Side-chain changes in a minibinder directed at an Fe/B12 periplasmic-binding domain

The target is an Fe/B12 periplasmic-binding domain-containing protein from unclassified Deltaproteobacteria, and the sequence used may be a single domain of it. The binder is a helical protein of 80 residues.

Target sequence: MTNPSDTAGILKSILHIGEITNREKEAGKLVEKLQKRLNNIAEQIKHKSKPRVFFQIGLEPVITVGKGTLINETIERAGGVNVAGLDTARYPRYSAEGIMQASPEIVLFAPMIHDKEFTAVKKFWQEFKGIPAVKNNKIYPVNTDLISRASPRIVDAIEKMALIFHPDIKKSIP

Starting binder sequence: SRRRAVRETRIALERLLALIADDAPDDEVDRAIDRVQRYDERLVRDYGDDPDARAVTNPFEMAILSNPRLRRLLVRYLAR

Predicted starting complex, target first:
Amino acid sequence: MTNPSDTAGILKSILHIGEITNREKEAGKLVEKLQKRLNNIAEQIKHKSKPRVFFQIGLEPVITVGKGTLINETIERAGGVNVAGLDTARYPRYSAEGIMQASPEIVLFAPMIHDKEFTAVKKFWQEFKGIPAVKNNKIYPVNTDLISRASPRIVDAIEKMALIFHPDIKKSIP
Amino acid sequence: SRRRAVRETRIALERLLALIADDAPDDEVDRAIDRVQRYDERLVRDYGDDPDARAVTNPFEMAILSNPRLRRLLVRYLAR
């Protein structure tokens, strides 16, 4: 079973599955469509300033994602800068001081029970009134179904993040 | 070797995910999280530029995003 390391690896695994299932033509067409969608996003964001993004997976303590995670790559492909993107720990812990110093413009989180977790997350972040993400109410849930598997749906996640990071870009056609 | 390190990390991760699927007690899951974290730290330290090494814990990352019990236990583990 393939375990792709990044978005490019996910595309390669689609081709490999197509090969072993004798569906090379279908796999090739899917990969071409996915690559076109990725290229469209890259083109639209290439000259835009990139907001600082914090992806929250834990609250007490505050835990995020670092270098070498798939989520870090999706943030970058969507035209953001992961504030923990240079951290060699995959799931670094941040202090309150570290959060204020990182000064994220956008907070993303992965809810489990959407309504109640969303409220608790927003309440927690109100302790950090000095950061732009809180000042501008840029705290968003991410649909974990799109990013919890090494699948073509990762491109959907990148597109949705890109719209959050750059609201003025054009939606791709599904 | 790199191949051995990748294989050991994958086995530890598969064990952890099996314990989660079997609804194992928290203390068993905690020990498995510790093992995965220790092996991953070594793998990143020694082979962090290798795509296969980077990919070995992608199923763990995906499980964290989709499994509330695993996320809660990982957060607790990292708090210590």
């Amino acid at each position: 079973m393939t375990n792709p390391s990044d978005t490019a690896g996910i595309l390669k695994s689609i081709l490999h599955i197509g090969e072993i299932t004798n569906r090379e033509k279908e796999a090739g067409k899917l990969v071409e469509k996915l690559q076109k969608r990725l290229n469209n996003i890259a083109e639209q964001i290439k000259h835009k300033s990139k907001p600082r993004v914090f992806f929250q997976i834990g609250l007490e303590p505050v835990i995020t994602v670092g270098k070498g995670t798939l989520i870090n790559e999706t943030i970058e492909r969507a035209g953001g800068v992961n504030v923990a993107g240079l951290d060699t720990a995959r799931y670094p812990r941040y202090s309150a001081e570290g959060i204020m110093q990182a000064s994220p413009e956008i907070v993303l989180f992965a809810p489990m029970i959407h309504d109640k977790e969303f409220t608790a997350v927003k309440k927690f972040w109100q302790e950090f009134k000095g950061i732009p993400a809180v000042k501008n109410n840029k705290i968003y849930p991410v649909n974990t179904d799109l990013i919890s598997r090494a699948s073509p749906r990762i491109v959907d996640a990148i597109e949705k993040m890109a719209l959050i990071f750059h609201p003025d870009i054009k939606k791709s056609i599904p | 070797s790199r191949r051995r390190a990748v294989r050991e990390t994958r086995i530890a991760l598969e064990r952890l995910l099996a314990l989660i699927a079997d609804d194992a007690p928290d203390d068993e899951v905690d020990r498995a999280i510790d093992r995965v974290q220790r092996y991953d730290e070594r793998l990143v330290r020694d082979y962090g530029d290798d795509p296969d090494a980077r990919a070995v814990t992608n199923p763990f990352e995906m499980a964290i995003l989709s499994n509330p019990r695993l996320r809660r236990l990982l957060v607790r583990y990292l708090a210590r």

The site on the target is built largely from loops and short helical stretches. It includes nonpolar residues such as Ile63, Leu70, Ile71, Tyr91 and Met112, along with the basic Arg90 and Arg149. All structures are computed rather than measured, and each effect comes from comparing predicted interfaces. Every mutant is made from the best design so far, called the incumbent, and compared with it. Changes always refer to the binder, and the residues they contact belong to the target.

The first mutant is Val44Asp/Glu61Met/Ala79Asn. In the starting design, Val44 rests against target Arg90, and Ala79 touches Pro61 and makes a backbone hydrogen bond to Arg93. Glu61 lies against Thr69, Leu70 and Ile71, hydrogen-bonding to the backbone of the latter two. Introducing these changes is predicted to lower binding sharply, and no reliable pose emerges. Methionine cannot reproduce the carboxylate's hydrogen bonds, which may contribute.

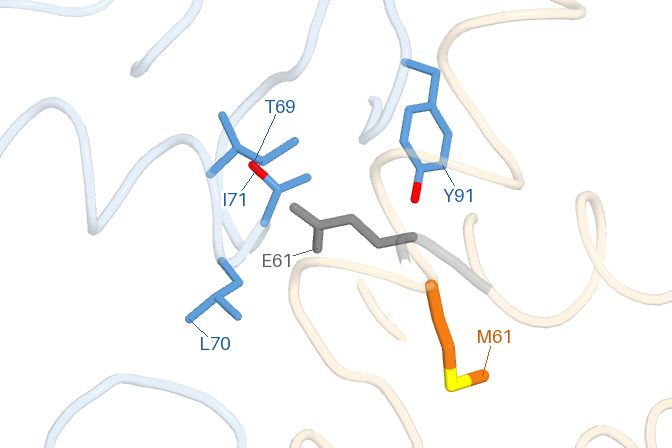
Glu61Met, overlaid on the earlier pose, near target Thr69, Leu70, Ile71 and Tyr91, with the old side chain gray, the new one orange and target residues blue. In every panel, a dashed line is a polar contact in that particular model; only those that persist from model to model count as bonds in the text.

In Asp40Tyr/Asn58Asp/Leu65Tyr, the original Asp40 forms a salt bridge with target Arg90, Asn58 hydrogen-bonds to the Pro4 backbone, and Leu65 sits against Ile71, Thr144, Ile147 and Ser148. Predicted binding is worse than that of the incumbent, and the binder's placement is uncertain. Losing the salt bridge or putting a hydroxyl among mostly nonpolar neighbors could be responsible.

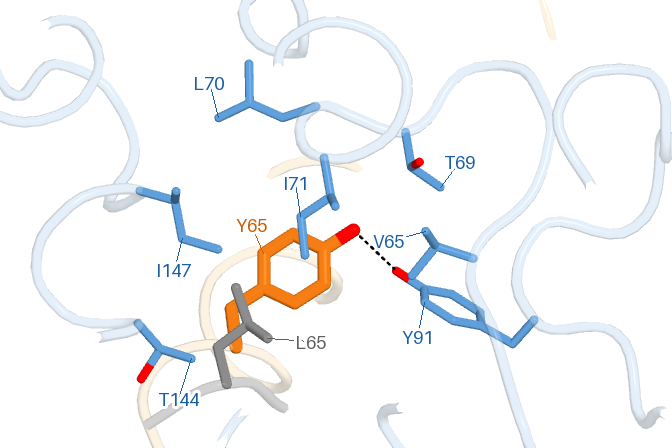
Leu65Tyr with target Leu70, Ile71, Tyr91, Thr144 and Ile147.

Asn58Gln/Pro68Leu/Arg71Glu lengthens the amide that bonds to target Pro4 and replaces two residues lying against Met112. One of them, Arg71, also hydrogen-bonds to the Ala110 backbone. Incorporating the set is expected to reduce affinity greatly, and the complex cannot be modelled with confidence. Glutamate cannot donate a hydrogen bond to a backbone carbonyl as arginine can, which is one plausible cause.

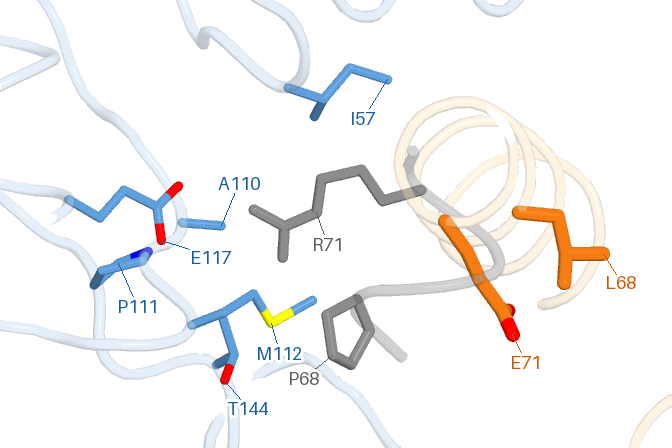
Arg71Glu and Pro68Leu, overlaid on the earlier pose, near target Ala110, Met112 and Glu117.

Gln37His/Thr57Met/Asn58Asp alters a glutamine that grazes target Tyr91, a threonine hydrogen-bonded to Arg90, and the asparagine bonded to Pro4. This variant is predicted to bind much better and becomes the incumbent. Met57 lies against Arg90, Asp58 forms a salt bridge with Arg149, and His37 makes no consistent contact. Elsewhere, binder Ile64 and Arg71 reach target Ile57, while binder Pro59 and Leu65 lose contact with Asn3 and Ile147, respectively. The new packing and charge pair may both help, although Asn58Asp also appeared in a losing mutant and cannot take the credit alone.

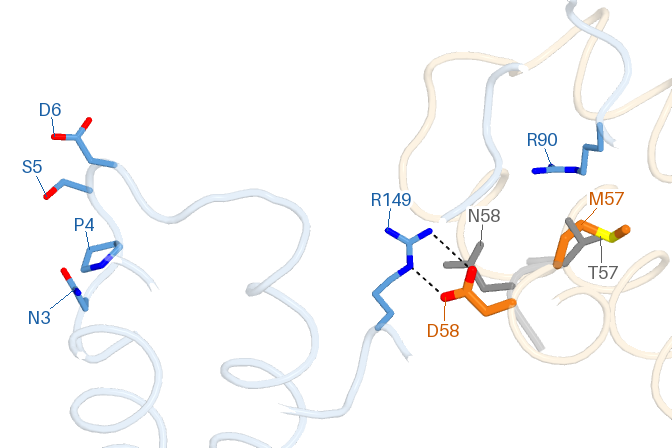
Asn58Asp and Thr57Met with target Pro4, Ser5, Arg90 and Arg149.

Arg71Phe/Ala79Trp places aromatic rings in the binder's fourth helix. Arg71 at this stage touches target Ile57 and Met112, bonds to the Ala110 backbone and pairs with Glu117, while Ala79 sits by Pro61 and Arg93. The predicted consequence is greatly weakened binding, with no dependable pose. Phenylalanine offers none of arginine's polar interactions, and tryptophan may be too large for the alanine's place.

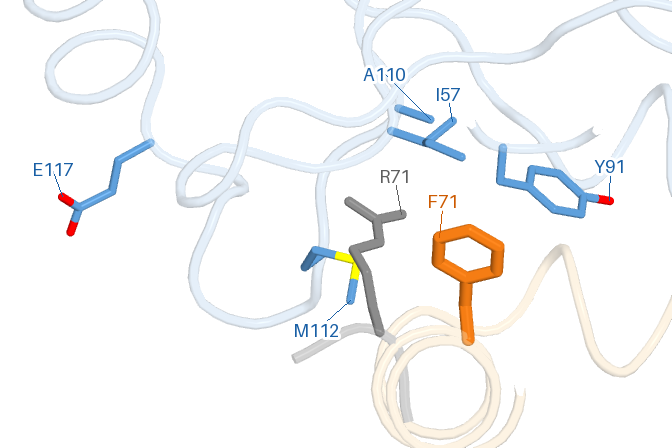
Arg71Phe with target Ile57, Ala110, Met112 and Glu117.

In Tyr39Leu/Ala55Val/Leu74Phe, the outgoing Tyr39 has no stable target contact, Ala55 only brushes Arg149, and Leu74 rests on Tyr91. Swapped into the incumbent, these changes severely impair predicted binding and leave the binder's position unresolved. The modest contacts involved do not explain so large a loss.

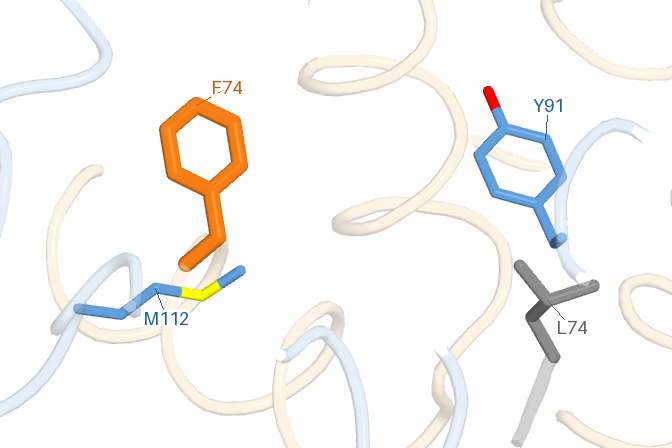
Leu74Phe, overlaid on the earlier pose, near target Tyr91 and Met112.

Ala53Tyr/Glu61Phe replaces an alanine whose backbone bonds to target Arg90 and the glutamate that bonds to the backbone of Leu70 and Ile71. Introducing the pair is expected to lower binding steeply, and no trustworthy pose is found. A phenyl ring at position 61 would leave those target backbone groups without their partner, though the added bulk at 53 may also matter.

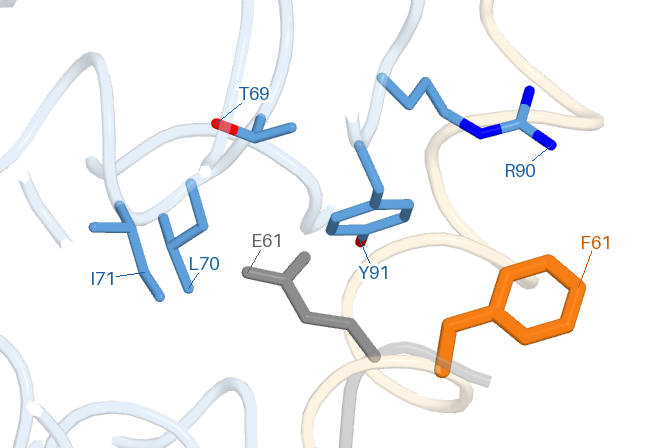
Glu61Phe with target Thr69, Leu70, Ile71, Arg90 and Tyr91.

Arg54Asp/Asp58Tyr/Phe60Leu acts on the third helix. Arg54 touches target Gly68 and lies near the like charge of Lys67, Asp58 pairs with Arg149, and Phe60 rests on Tyr91. Modelled binding is better than that of the incumbent, and all three changes are carried forward. Asp54 keeps the Gly68 contact and forms a salt bridge with Arg90, Tyr58 lies against Ser5, Thr69 and Leu70, and Leu60 only grazes Tyr91. Binder Leu65 regains Ile147, while Ala53 loses its bond to Arg90. The charge reversal probably suits this basic patch, and the tyrosine's packing may offset the lost Arg149 bridge.

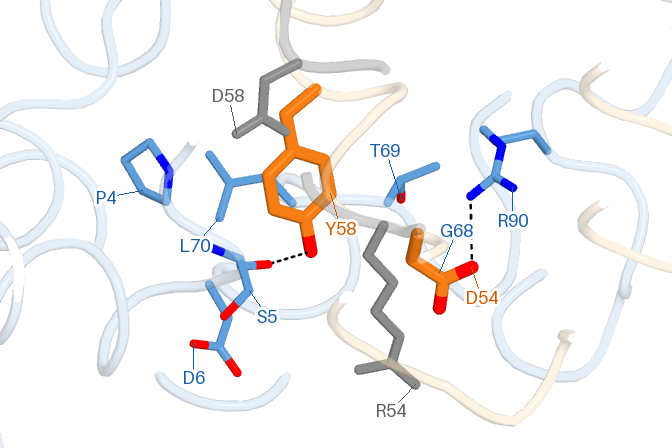
Asp58Tyr and Arg54Asp with target Ser5, Gly68, Thr69, Leu70 and Arg90.

Ala55Val/Leu74Phe revisits two earlier changes, this time keeping Tyr39. In the current incumbent, Ala55 touches target Ser5 and Leu74 has no consistent contact. Incorporating the pair is predicted to boost affinity, and this mutant becomes the incumbent. Phe74 lies against Tyr91, which binder Ile64 no longer touches, and Val55 brushes Gly9 and Ser13. Aromatic packing is a plausible source of the gain. The earlier loss might reflect Tyr39Leu, but the background has also changed since then.

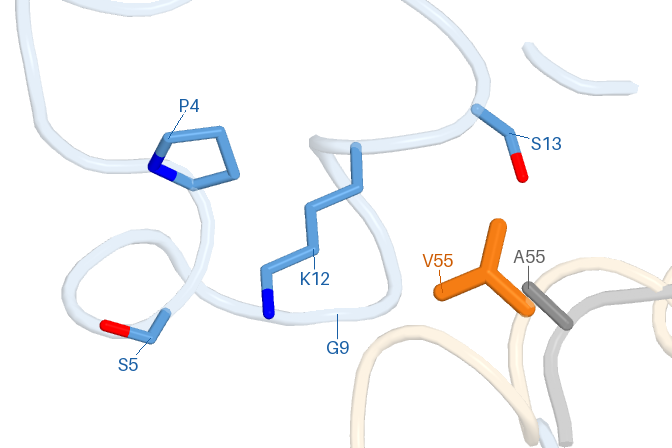
Ala55Val with target Ser5, Gly9, Lys12 and Ser13.

In Asp52Glu/Glu61Asp/Leu65Phe, the original Asp52 has no steady partner, Glu61 bonds to the backbone of target Leu70 and Ile71, and Leu65 sits against Phe55, Ile71 and Ile147. The variant is predicted to bind worse. Asp61 keeps the bond to Leu70 and adds one to Tyr91, but loses the bond to Ile71. Phe65 extends its contacts to Ile57 and Ala110, Glu52 skims Lys12, and binder Leu60 settles against Tyr91. The shorter acid may fit the target backbone less well, or the larger ring may crowd its surroundings.

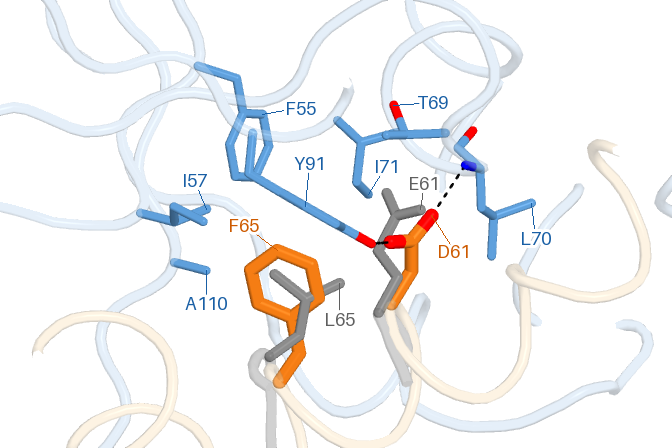
Leu65Phe and Glu61Asp with target Phe55, Ile57, Leu70, Ile71, Tyr91 and Ala110.

Asp40Tyr/Glu61Leu/Arg71Val replaces the side chains that bridge to target Arg90, bond to the Leu70 and Ile71 backbone, and bond to the Ala110 backbone, respectively. The computed consequence is much weaker binding, without a credible pose. Giving up these polar links together probably removes much of what orients the binder.

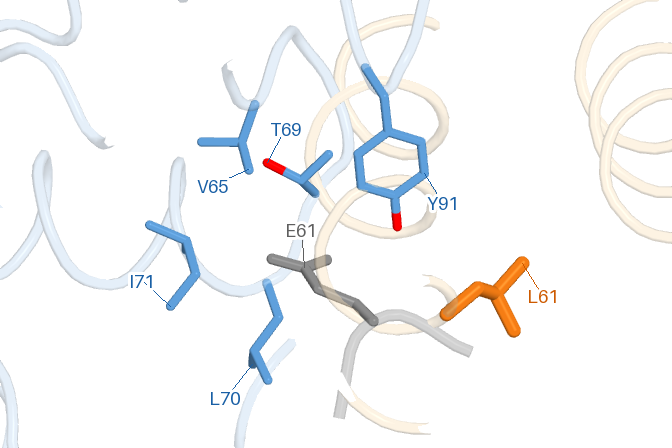
Glu61Leu, overlaid on the earlier pose, near target Thr69, Leu70, Ile71 and Tyr91.

Asp40Tyr/Asp52Trp/Met62Leu changes the aspartate paired with target Arg90, an aspartate with no steady contact, and a methionine lying against Leu70, Ser148, Arg149 and Ala150. Swapped into the incumbent, the changes strongly impair predicted binding. Tyr40 touches and hydrogen-bonds to Arg90, which gains a salt bridge with binder Glu61. Trp52 reaches His16, and binder Val44 loses Thr88. Leu62 keeps Leu70 and Arg149 and adds Ile147, but loses Ser148 and Ala150. A branched side chain may follow this surface less well than methionine, and a neutral tyrosine may be a poorer partner for Arg90.

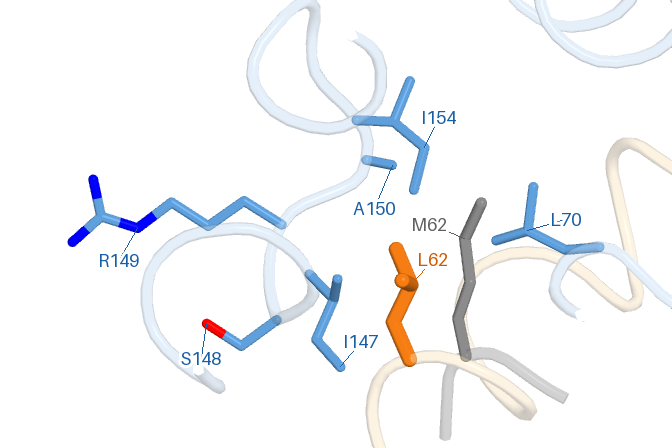
Met62Leu with target Leu70, Ile147, Ser148, Arg149 and Ala150.

In Gly48Ser/Pro51Ile/Glu61Lys, the outgoing Gly48 and Pro51 make only glancing contact with target Lys67 and Lys12, respectively, while Glu61 bonds to the Leu70 and Ile71 backbone. Introducing the set is predicted to lower binding drastically, and the pose becomes unreliable. Lysine cannot accept hydrogen bonds from backbone amides. Replacing glycine and proline could also disturb the turn into the binder's third helix.

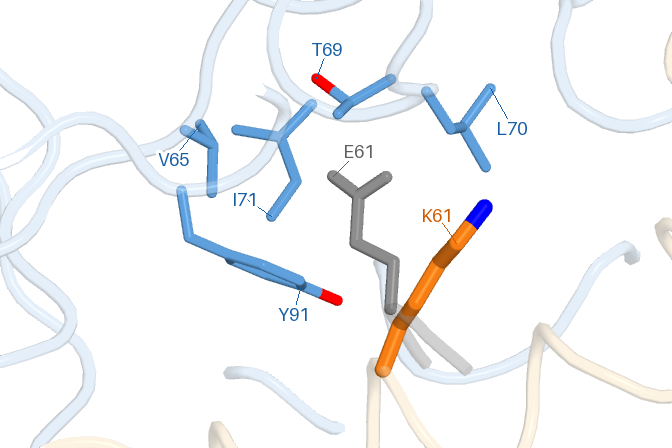
Glu61Lys with target Thr69, Leu70, Ile71 and Tyr91.

Pro51Phe/Leu60Met/Val75Ala alters two residues in slight contact with target Lys12 and Tyr91, respectively, and a valine seated against Gly58 and Ile63. Expected binding is far worse than that of the incumbent, with no well-defined placement. Alanine may leave a gap where the valine packed, although the loss of Pro51, shared with the preceding mutant, is another candidate.

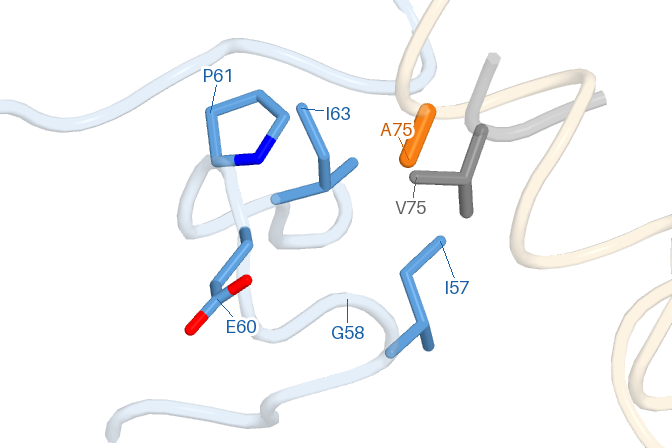
Val75Ala with target Ile57, Gly58, Pro61 and Ile63.

Tyr58Asp/Leu60Phe restores two earlier residues, replacing the tyrosine on target Leu70 and the leucine that skims Tyr91. Incorporating them is predicted to reduce affinity greatly, and no convincing pose results. Both residues belonged to an earlier incumbent, so their effect seems to depend on context. Asp58 might be disfavored near binder Asp54, or Phe60 might compete with binder Phe74 for room at Tyr91.

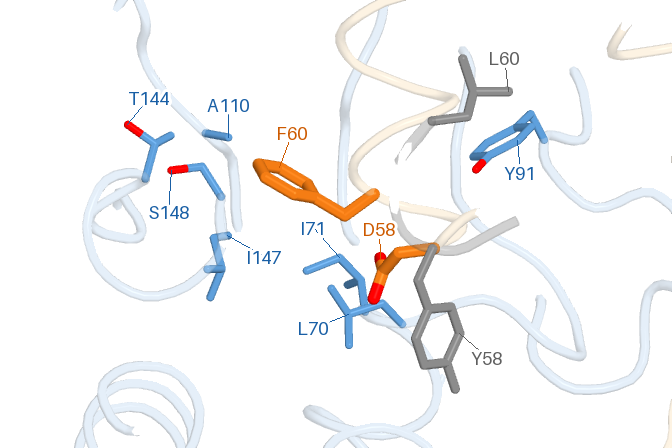
Tyr58Asp and Leu60Phe, overlaid on the earlier pose, near target Leu70, Ile71, Tyr91 and Ile147.

Asp54Arg/Tyr58Asp is another reversion, affecting the salt bridge to target Arg90 and the packing on Leu70. This variant is modelled as binding worse. Arg54 still touches Gly68 but makes a backbone hydrogen bond to Arg90 in place of the bridge, and Asp58 pairs with Arg149 again. Binder Ile64 and Leu65 gain contacts with Tyr91 and Thr144, respectively. The result suggests that Asp54 and Tyr58 are the better combination here, without separating their contributions.

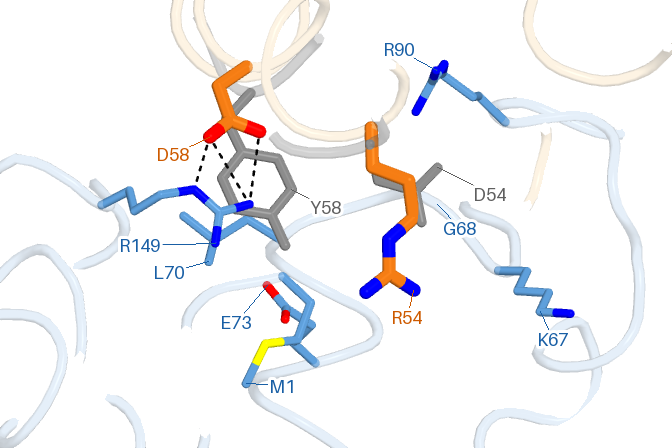
Asp54Arg and Tyr58Asp with target Lys67, Gly68, Leu70, Arg90 and Arg149.

Asp52Ala/Met62Pro replaces the aspartate that lacks a steady partner and the methionine spanning target Leu70, Ser148, Arg149 and Ala150. The predicted consequence is weakened binding. Ala52 likewise makes no stable contact, and Pro62 touches only Leu70 and Ile147. Binder Val55, Tyr58 and Leu60 gain contacts with Ser13, Ile10 and Tyr91, respectively. Like leucine, proline loses Ser148 and Ala150, suggesting that methionine's reach matters, and it may also strain the helix.

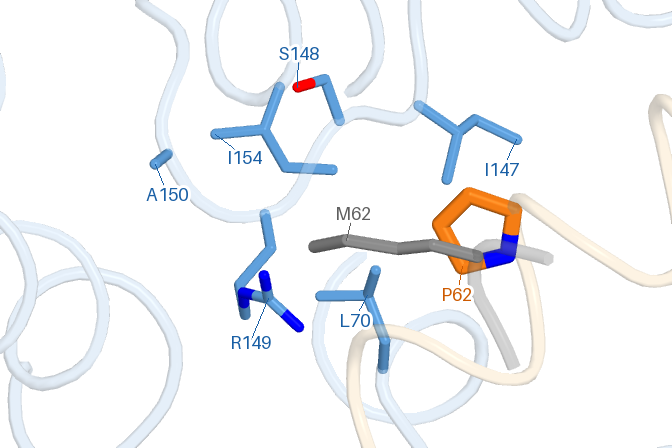
Met62Pro with target Leu70, Ile147, Ser148, Arg149 and Ala150.

The best design overall is the incumbent established by Ala55Val/Leu74Phe, which differs from the start by Gln37His/Arg54Asp/Ala55Val/Thr57Met/Asn58Tyr/Phe60Leu/Leu74Phe. It is predicted to bind far better than the starting design, with a confidently modelled interface.

Final binder sequence: SRRRAVRETRIALERLLALIADDAPDDEVDRAIDRVHRYDERLVRDYGDDPDADVVMYPLEMAILSNPRLRRLFVRYLAR

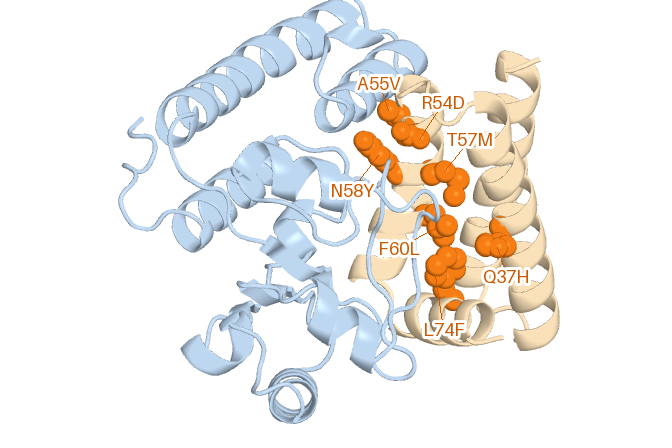
The final complex, with the target pale blue, the binder pale orange and side chains that differ from the start shown as orange spheres.

The predictions favor a binder with a few well-placed charged residues amid nonpolar packing, although no change was tested alone. Glutamate at binder position 61 has the best support: it bonds to the backbone of target Leu70 and Ile71, and every mutant replacing it fares worse, with only the aspartate mutant retaining a defined pose. Aspartates at 40 and 54 suit target Arg90, with Met57 packed alongside, and arginine at 71 suits the Ala110 backbone and Met112.

For packing, the models favor a long, flexible methionine at binder position 62 against target Leu70 and Ser148 to Ala150, and leucine at 65 against Phe55, Ile71 and Ile147. Aromatic rings fit at 58 on Leu70 and at 74 on Tyr91. Binder Pro68 covers target Met112, Val75 and Leu78 cover Ile63, and a small Ala79 fits beside Pro61. The predictions argue against nonpolar or basic residues at binder position 61, loss of the charge at 40 or 71, a basic residue at 54, shorter side chains at 62 or 75, and added bulk at 65 or 79.